User: The target is a STAS domain-containing protein from Streptomyces: MDATQPIVVRIAGNVTPADVPRLCDELCAQLMDTDATEAICDVGELGRPDLAAVNAVARLQLTARRMGCRILLRNAAPELRALLDLAGLGEAARPIAPARAGPGAGRDPSPD
The starting design is an 84-residue minibinder: SSFFSSSNLSKEVKKIRKFILELLAKQFDFDEEEISFLESLPFKKYDPKEFEKKIEDFLERAEKGGNPPEIVKELKKLFKNMLN

Predicted structure:
Amino acid sequence: MDATQPIVVRIAGNVTPADVPRLCDELCAQLMDTDATEAICDVGELGRPDLAAVNAVARLQLTARRMGCRILLRNAAPELRALLDLAGLGEAARPIAPARAGPGAGRDPSPD
Amino acid sequence: SSFFSSSNLSKEVKKIRKFILELLAKQFDFDEEEISFLESLPFKKYDPKEFEKKIEDFLERAEKGGNPPEIVKELKKLFKNMLN
Repeated sequence: MDATQPIVVRIAGNVTPADVPRLCDELCAQLMDTDATEAICDVGELGRPDLAAVNAVARLQLTARRMGCRILLRNAAPELRALLDLAGLGEAARPIAPARAGPGAGRDPSPD
Repeated sequence: SSFFSSSNLSKEVKKIRKFILELLAKQFDFDEEEISFLESLPFKKYDPKEFEKKIEDFLERAEKGGNPPEIVKELKKLFKNMLN
């Protein structure tokens, strides 16, 4: 299994709550096919940096945690980045346990 | 006098995070366990000047960027109260 390719979930346009189940299903499907422990949430094509965008990121974080994966945010516009940082959603969660791979945890990167 | 000492910064950052997460929960139906998880995520410790700049930048852009006015008003209130 080649785990060098990152998993990317792209949020584009004006995201709505109705889009979120599809985004989470995409993340889950990709994670089930690999042993990746990190996924990239790319938000460079978002139309509006609003609470609906924050909702999508938060739901992906919840989904990633269940799969033992952490979300890395990419390409956030400054306003969205600031809002996510203030909400505490701009940092990756520590992986809980391997979702699909055997034990292979690296060092714990999380701060306290 | 800086608004944010190390210990004061951590407390005030958590207040702002809690406000935003509660607003999220109200609008998008997060339950208490989901909010508790989101609150447990690692939180970067900010240098006090960096944090003040992030809030100011957010507030300046948010009035132009279409964020709900209630977010902007409440963050301004919280920020003012932090500055005393």
Where do they meet?

Model: Mostly along the target's helices. Binder L24 and F28 lie against a patch around target N55, while binder I16, I20, F51 and F58 gather around target L86. Salt bridges join binder E34 to target R59 and binder K54 to target D85. All structures and binding effects here are computed predictions, with no laboratory measurement behind them.

User: What does R17Y/L24F/F28I do in the first round?

Model: Predicted binding is greatly reduced. In the starting design, binder R17 touches target A87, L24 meets target V54 and N55, and F28 rests against target P17, L51, A52 and N55. The variant has no reliable placement, and no single swap can be blamed.

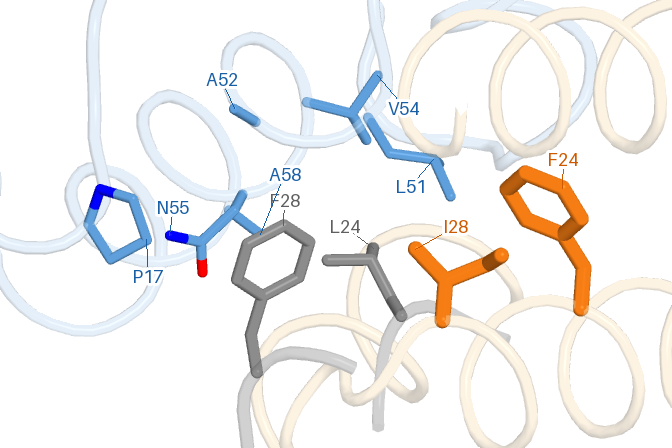
F28I and L24F laid onto the earlier pose near target P17, L51, V54 and N55, with old side chains gray, new ones orange and target residues blue. These views use one predicted model apiece and draw its polar contacts as dashes; the text follows the consensus of the predictions, so the two can differ.

User: What about R61F?

Model: It scores level with the incumbent, the best design so far, which remains the starting one. In the binder's third helix, R61 touches target P78 and E79, while phenylalanine keeps only E79. The positive charge seems dispensable here.

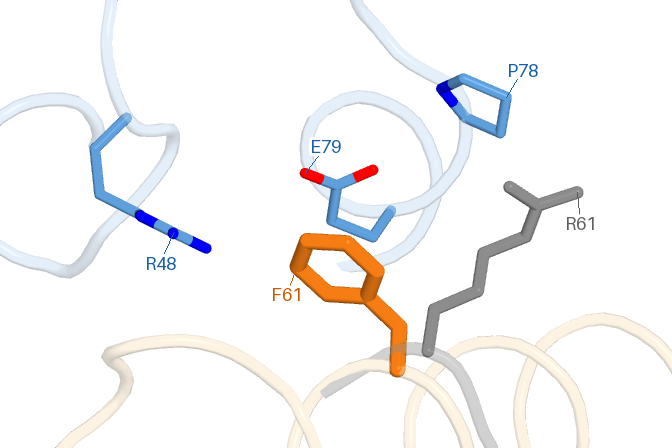
R61F beside target R48, P78 and E79.

User: How does E34L/L41I/P42Y fare?

Model: It scores far below the incumbent. Binder E34 pairs with target R59 and touches L62; in the following binder loop, L41 meets target A93 and P42 only grazes the surface. Leucine cannot form that salt bridge, a plausible cost, but the swaps come together and yield no dependable pose.

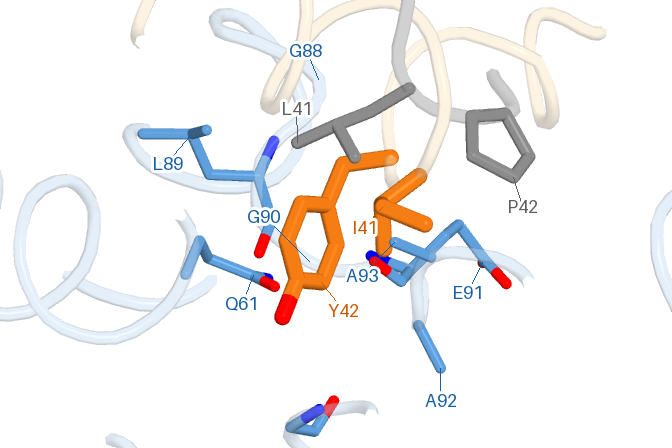
P42Y and L41I laid onto the earlier pose near target G88, E91, A92 and A93.

User: And R17L alone?

Model: Predicted binding drops sharply. Arginine in the binder's first helix lies against target A87, and with leucine the binder cannot be placed with confidence. The position may prefer a long side chain with a polar tip, though that contact hardly explains so large a loss.

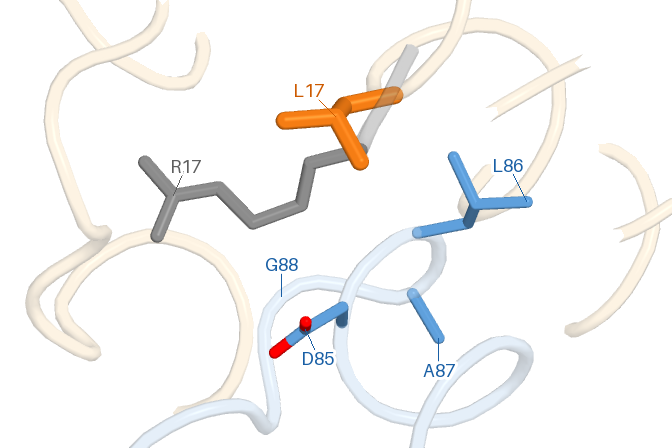
R17L beside target L86, A87 and G88.

User: What happens with F30D?

Model: It falls far below the incumbent. From a binder loop, F30 covers target N55, A58, R59 and L62; the variant's position is uncertain. Although aspartate might pair with target R59, it probably cannot replace the ring's broad nonpolar surface.

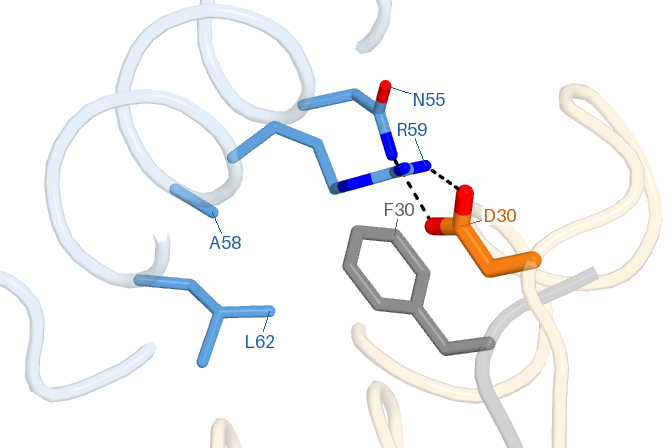
F30D among target N55, A58, R59 and L62.

User: What does F28L do?

Model: Predicted binding is much reduced. Binder F28 spans target P17, L51, A52 and N55, and its backbone hydrogen-bonds to target R59. Leucine gives no trustworthy pose despite being hydrophobic too, suggesting that the ring's size or flat shape matters.

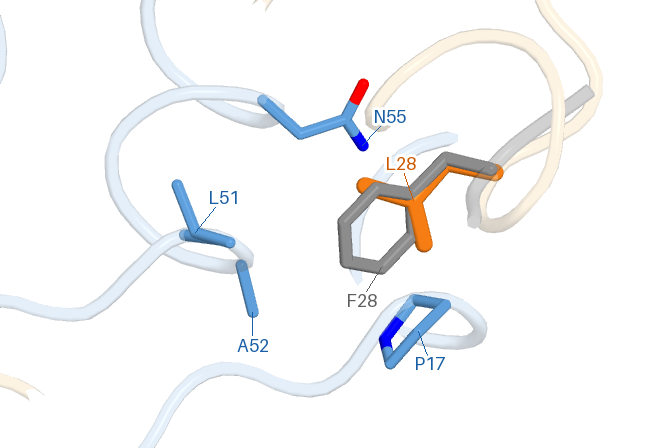
F28L against target P17, L51, A52 and N55.

User: How about L41E/F43W/F58W?

Model: This round scores far below the incumbent. Originally, binder L41 touches target A93, F43 touches target G88, and F58 lies across target E79, A82, L83 and L86. The new charge or bulkier rings could disturb this fit, but the variant has no credible pose to inspect.

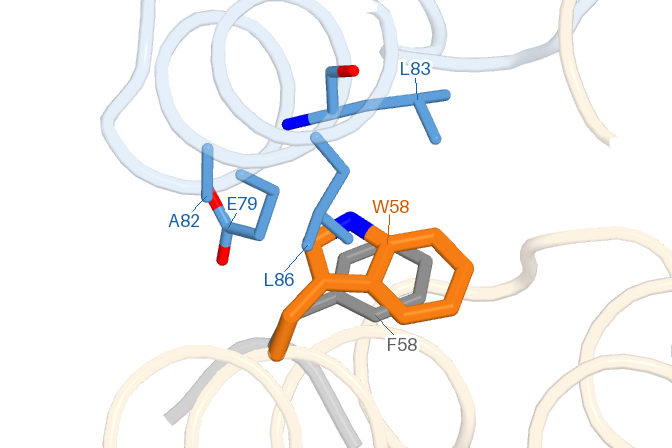
F58W beside target E79, A82, L83 and L86.

User: What comes of Y46F/A62L/P68N?

Model: Predicted binding is essentially unchanged, so the starting design stays. Binder Y46 skims target D85, whereas phenylalanine settles against D85 and L86. Binder position 62 trades a glancing contact with target E79 for one with L51, and position 68 makes no lasting contact either way.

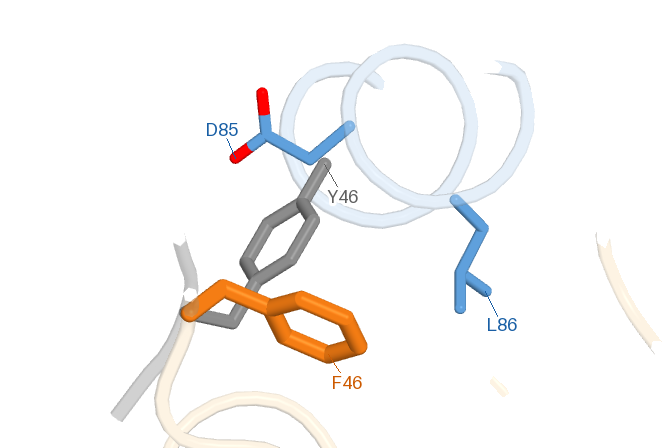
Y46F near target D85 and L86, with the old binder laid onto the new pose.

User: What does N67D do?

Model: Predicted binding is greatly improved, and this becomes the incumbent. Binder loop residue N67 hydrogen-bonds to target E79; aspartate instead makes a backbone hydrogen bond with target R48. Binder P69 now rests on target R48, P49 and D50, while binder F30 loses target N55 and binder L41 loses target A93. The negative charge may steer the loop away from the glutamate and toward the arginine, though no salt bridge appears there.

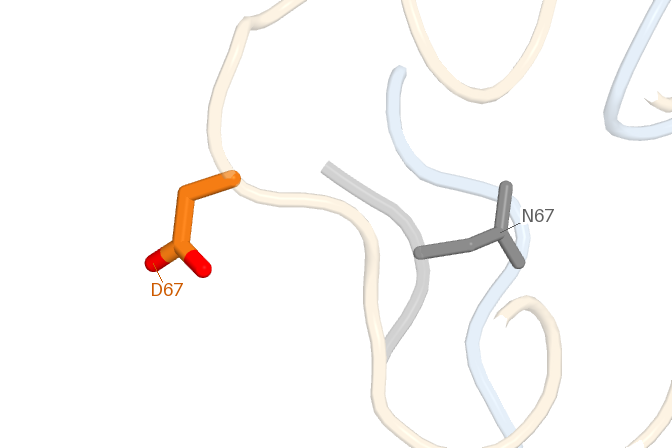
N67D, with the old binder laid onto the new pose and no target residue close enough to draw.

User: With D67 in place, what about R17Q/L21H/F58L?

Model: It scores above the incumbent, and all three swaps carry forward. Binder Q17 still touches target A87 and adds a hydrogen bond to the backbone of target G88. Binder H21 bonds to the backbone of target A87, which leucine only brushed. Binder L58 keeps target E79 and A82, exchanging L83 for P49.

Elsewhere, binder E33 gains a salt bridge to target R66 and binder F37 reaches target Q61 and L89, while binder F30, L38 and F43 lose some packing. Satisfying the target's exposed backbone with polar side chains may help, but no swap is isolated.

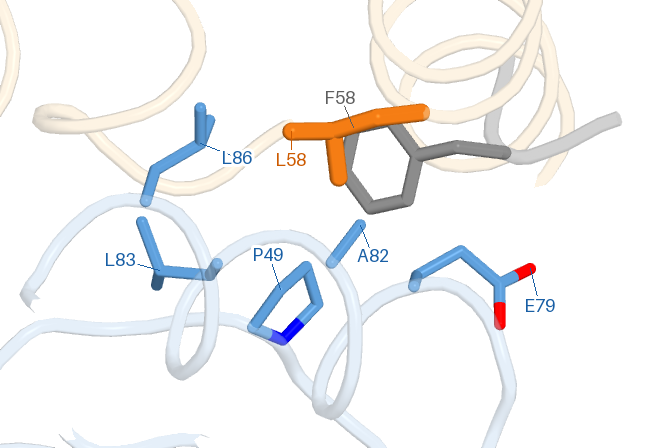
F58L near target P49, E79, A82 and L83.

User: And A62L on its own?

Model: Predicted binding is reduced. Binder A62 lightly touches target P49 and E79, and leucine is similarly marginal against P49 and L83. However, binder K54 loses both target A82 and its salt bridge to D85. The added bulk may nudge the third helix in this design, although the same swap was tolerated earlier alongside Y46F/P68N.

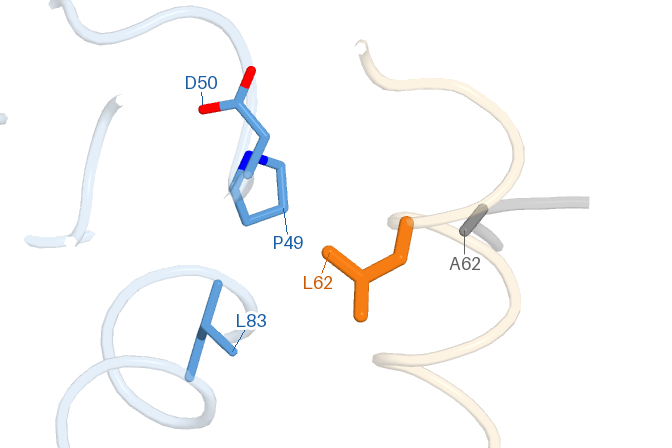
A62L near target P49, D50 and L83, with the old binder laid onto the new pose.

User: How does I16V/D67N/V72I compare?

Model: It scores about the same, so the incumbent stays. Binder V16 retains target L86, and binder I72 sits more firmly on target P49 than valine did. The restored N67 keeps the backbone bond to target R48. That loop arrangement therefore seems not to require a negative charge, at least with these accompanying swaps.

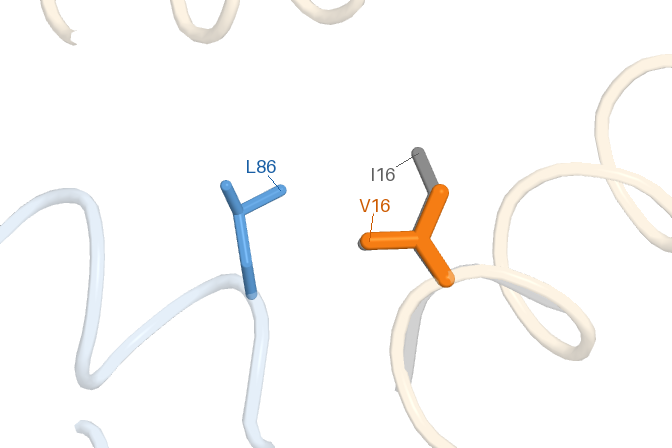
I16V beside target L86.

User: What is the result of S7R/Q27I/K54R?

Model: A large reduction in predicted binding. Binder position 7 still lacks a stable contact, position 27 still grazes target L51, and R54 preserves lysine's contacts with target A82 and D85. Binder L58 loses target P49 and E79, and binder F37 loses target L89, while binder L23 gains target L51. These changes do not clearly explain the size of the drop or identify its source.

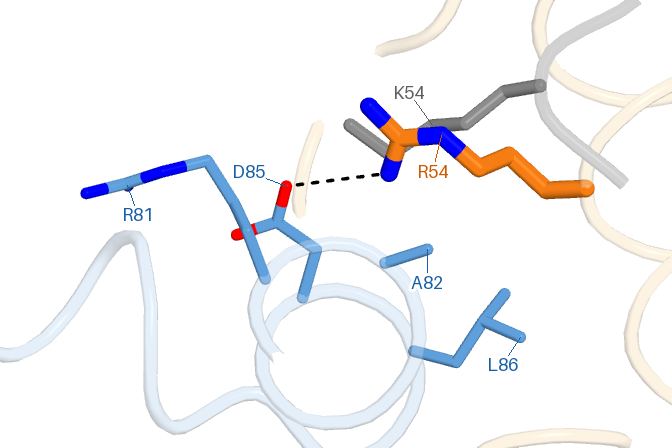
K54R near target R81, A82, D85 and L86.

User: What about S7N/D29S/E33Q?

Model: Predicted binding holds steady, and the swaps are not kept. Binder position 7 has no persistent partner, and position 29 still brushes target R59. Binder Q33 replaces the salt bridge to target R66 with a hydrogen bond, so a neutral polar partner appears sufficient.

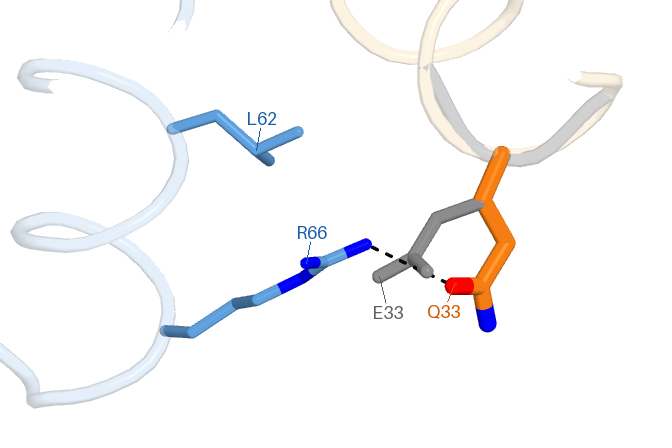
E33Q beside target L62 and R66.

User: How does F19L fare?

Model: It roughly ties with the incumbent, which stays. Neither side chain at this first-helix position steadily touches the target, which probably explains the tolerance. Binder K54 loses its contact with target A82 at no evident cost.

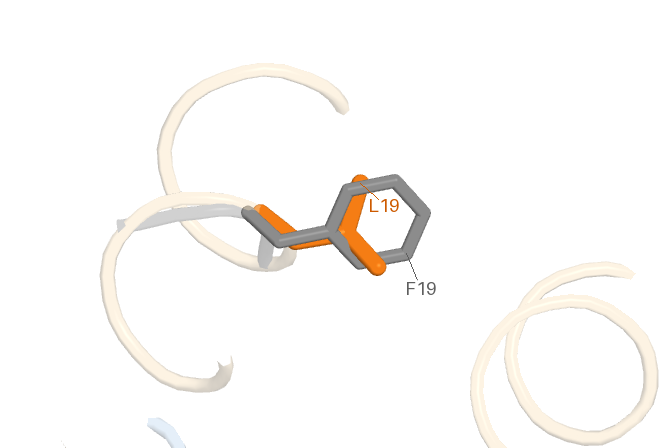
F19L, with no target residue close enough to draw.

User: And K54D?

Model: It scores below the incumbent. Binder K54 forms a salt bridge with target D85, whereas aspartate puts like charges together while touching target A82 and L86. The pose shifts, bringing binder E50 near target D85 as well and moving binder L58 off target P49 and E79. Repulsion and the lost bridge likely outweigh the new packing on target L86.

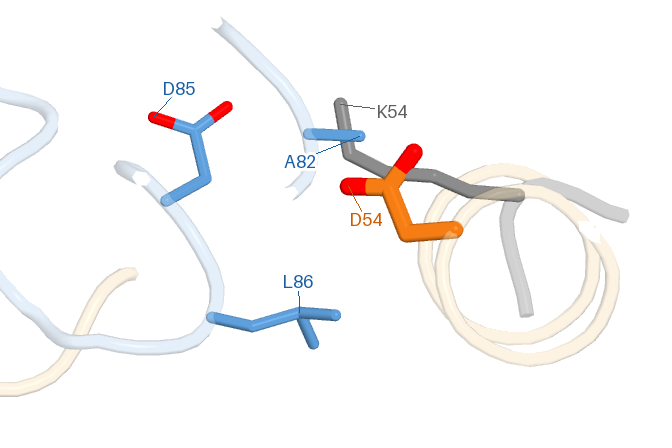
K54D near target A82, D85 and L86, with the old binder laid onto the new pose.

User: Which design is best overall?

Model: The one carrying R17Q/L21H/F58L/N67D, with predicted binding far above the start: SSFFSSSNLSKEVKKIQKFIHELLAKQFDFDEEEISFLESLPFKKYDPKEFEKKIEDLLERAEKGGDPPEIVKELKKLFKNMLN

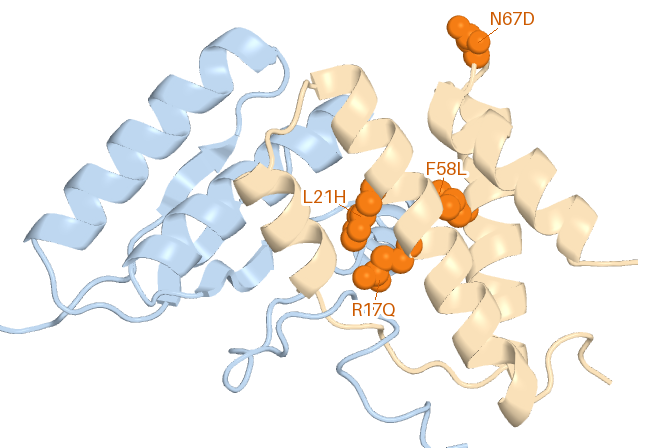
The final complex, with the target pale blue, the binder pale orange and the side chains changed by R17Q/L21H/F58L/N67D as orange spheres.

User: What does this target want from a binder?

Model: The predictions favor a hydrophobic center with polar partners around it. Single swaps support phenylalanine at binder 28, against the target's P17 and L51 patch, and at binder 30, beside target R59. In the best model, nonpolar binder I16, I20, F51 and I55 surround target L86, and binder F37 covers the area around target L62, though these are not tested individually.

Around that center, the predictions favor hydrogen-bonding side chains at binder 17 and 21 for the backbone of target A87 and G88, and a loop that brings binder D67 and P69 against target R48. They also favor lysine at binder 54 opposite target D85 and, less certainly, glutamate at binder 34 opposite target R59. Binder positions 19, 33 and 61 tolerate the swaps tried.

They argue against leucine at binder 17 or 28, aspartate at 30 or 54, and extra bulk at 62 in the best design.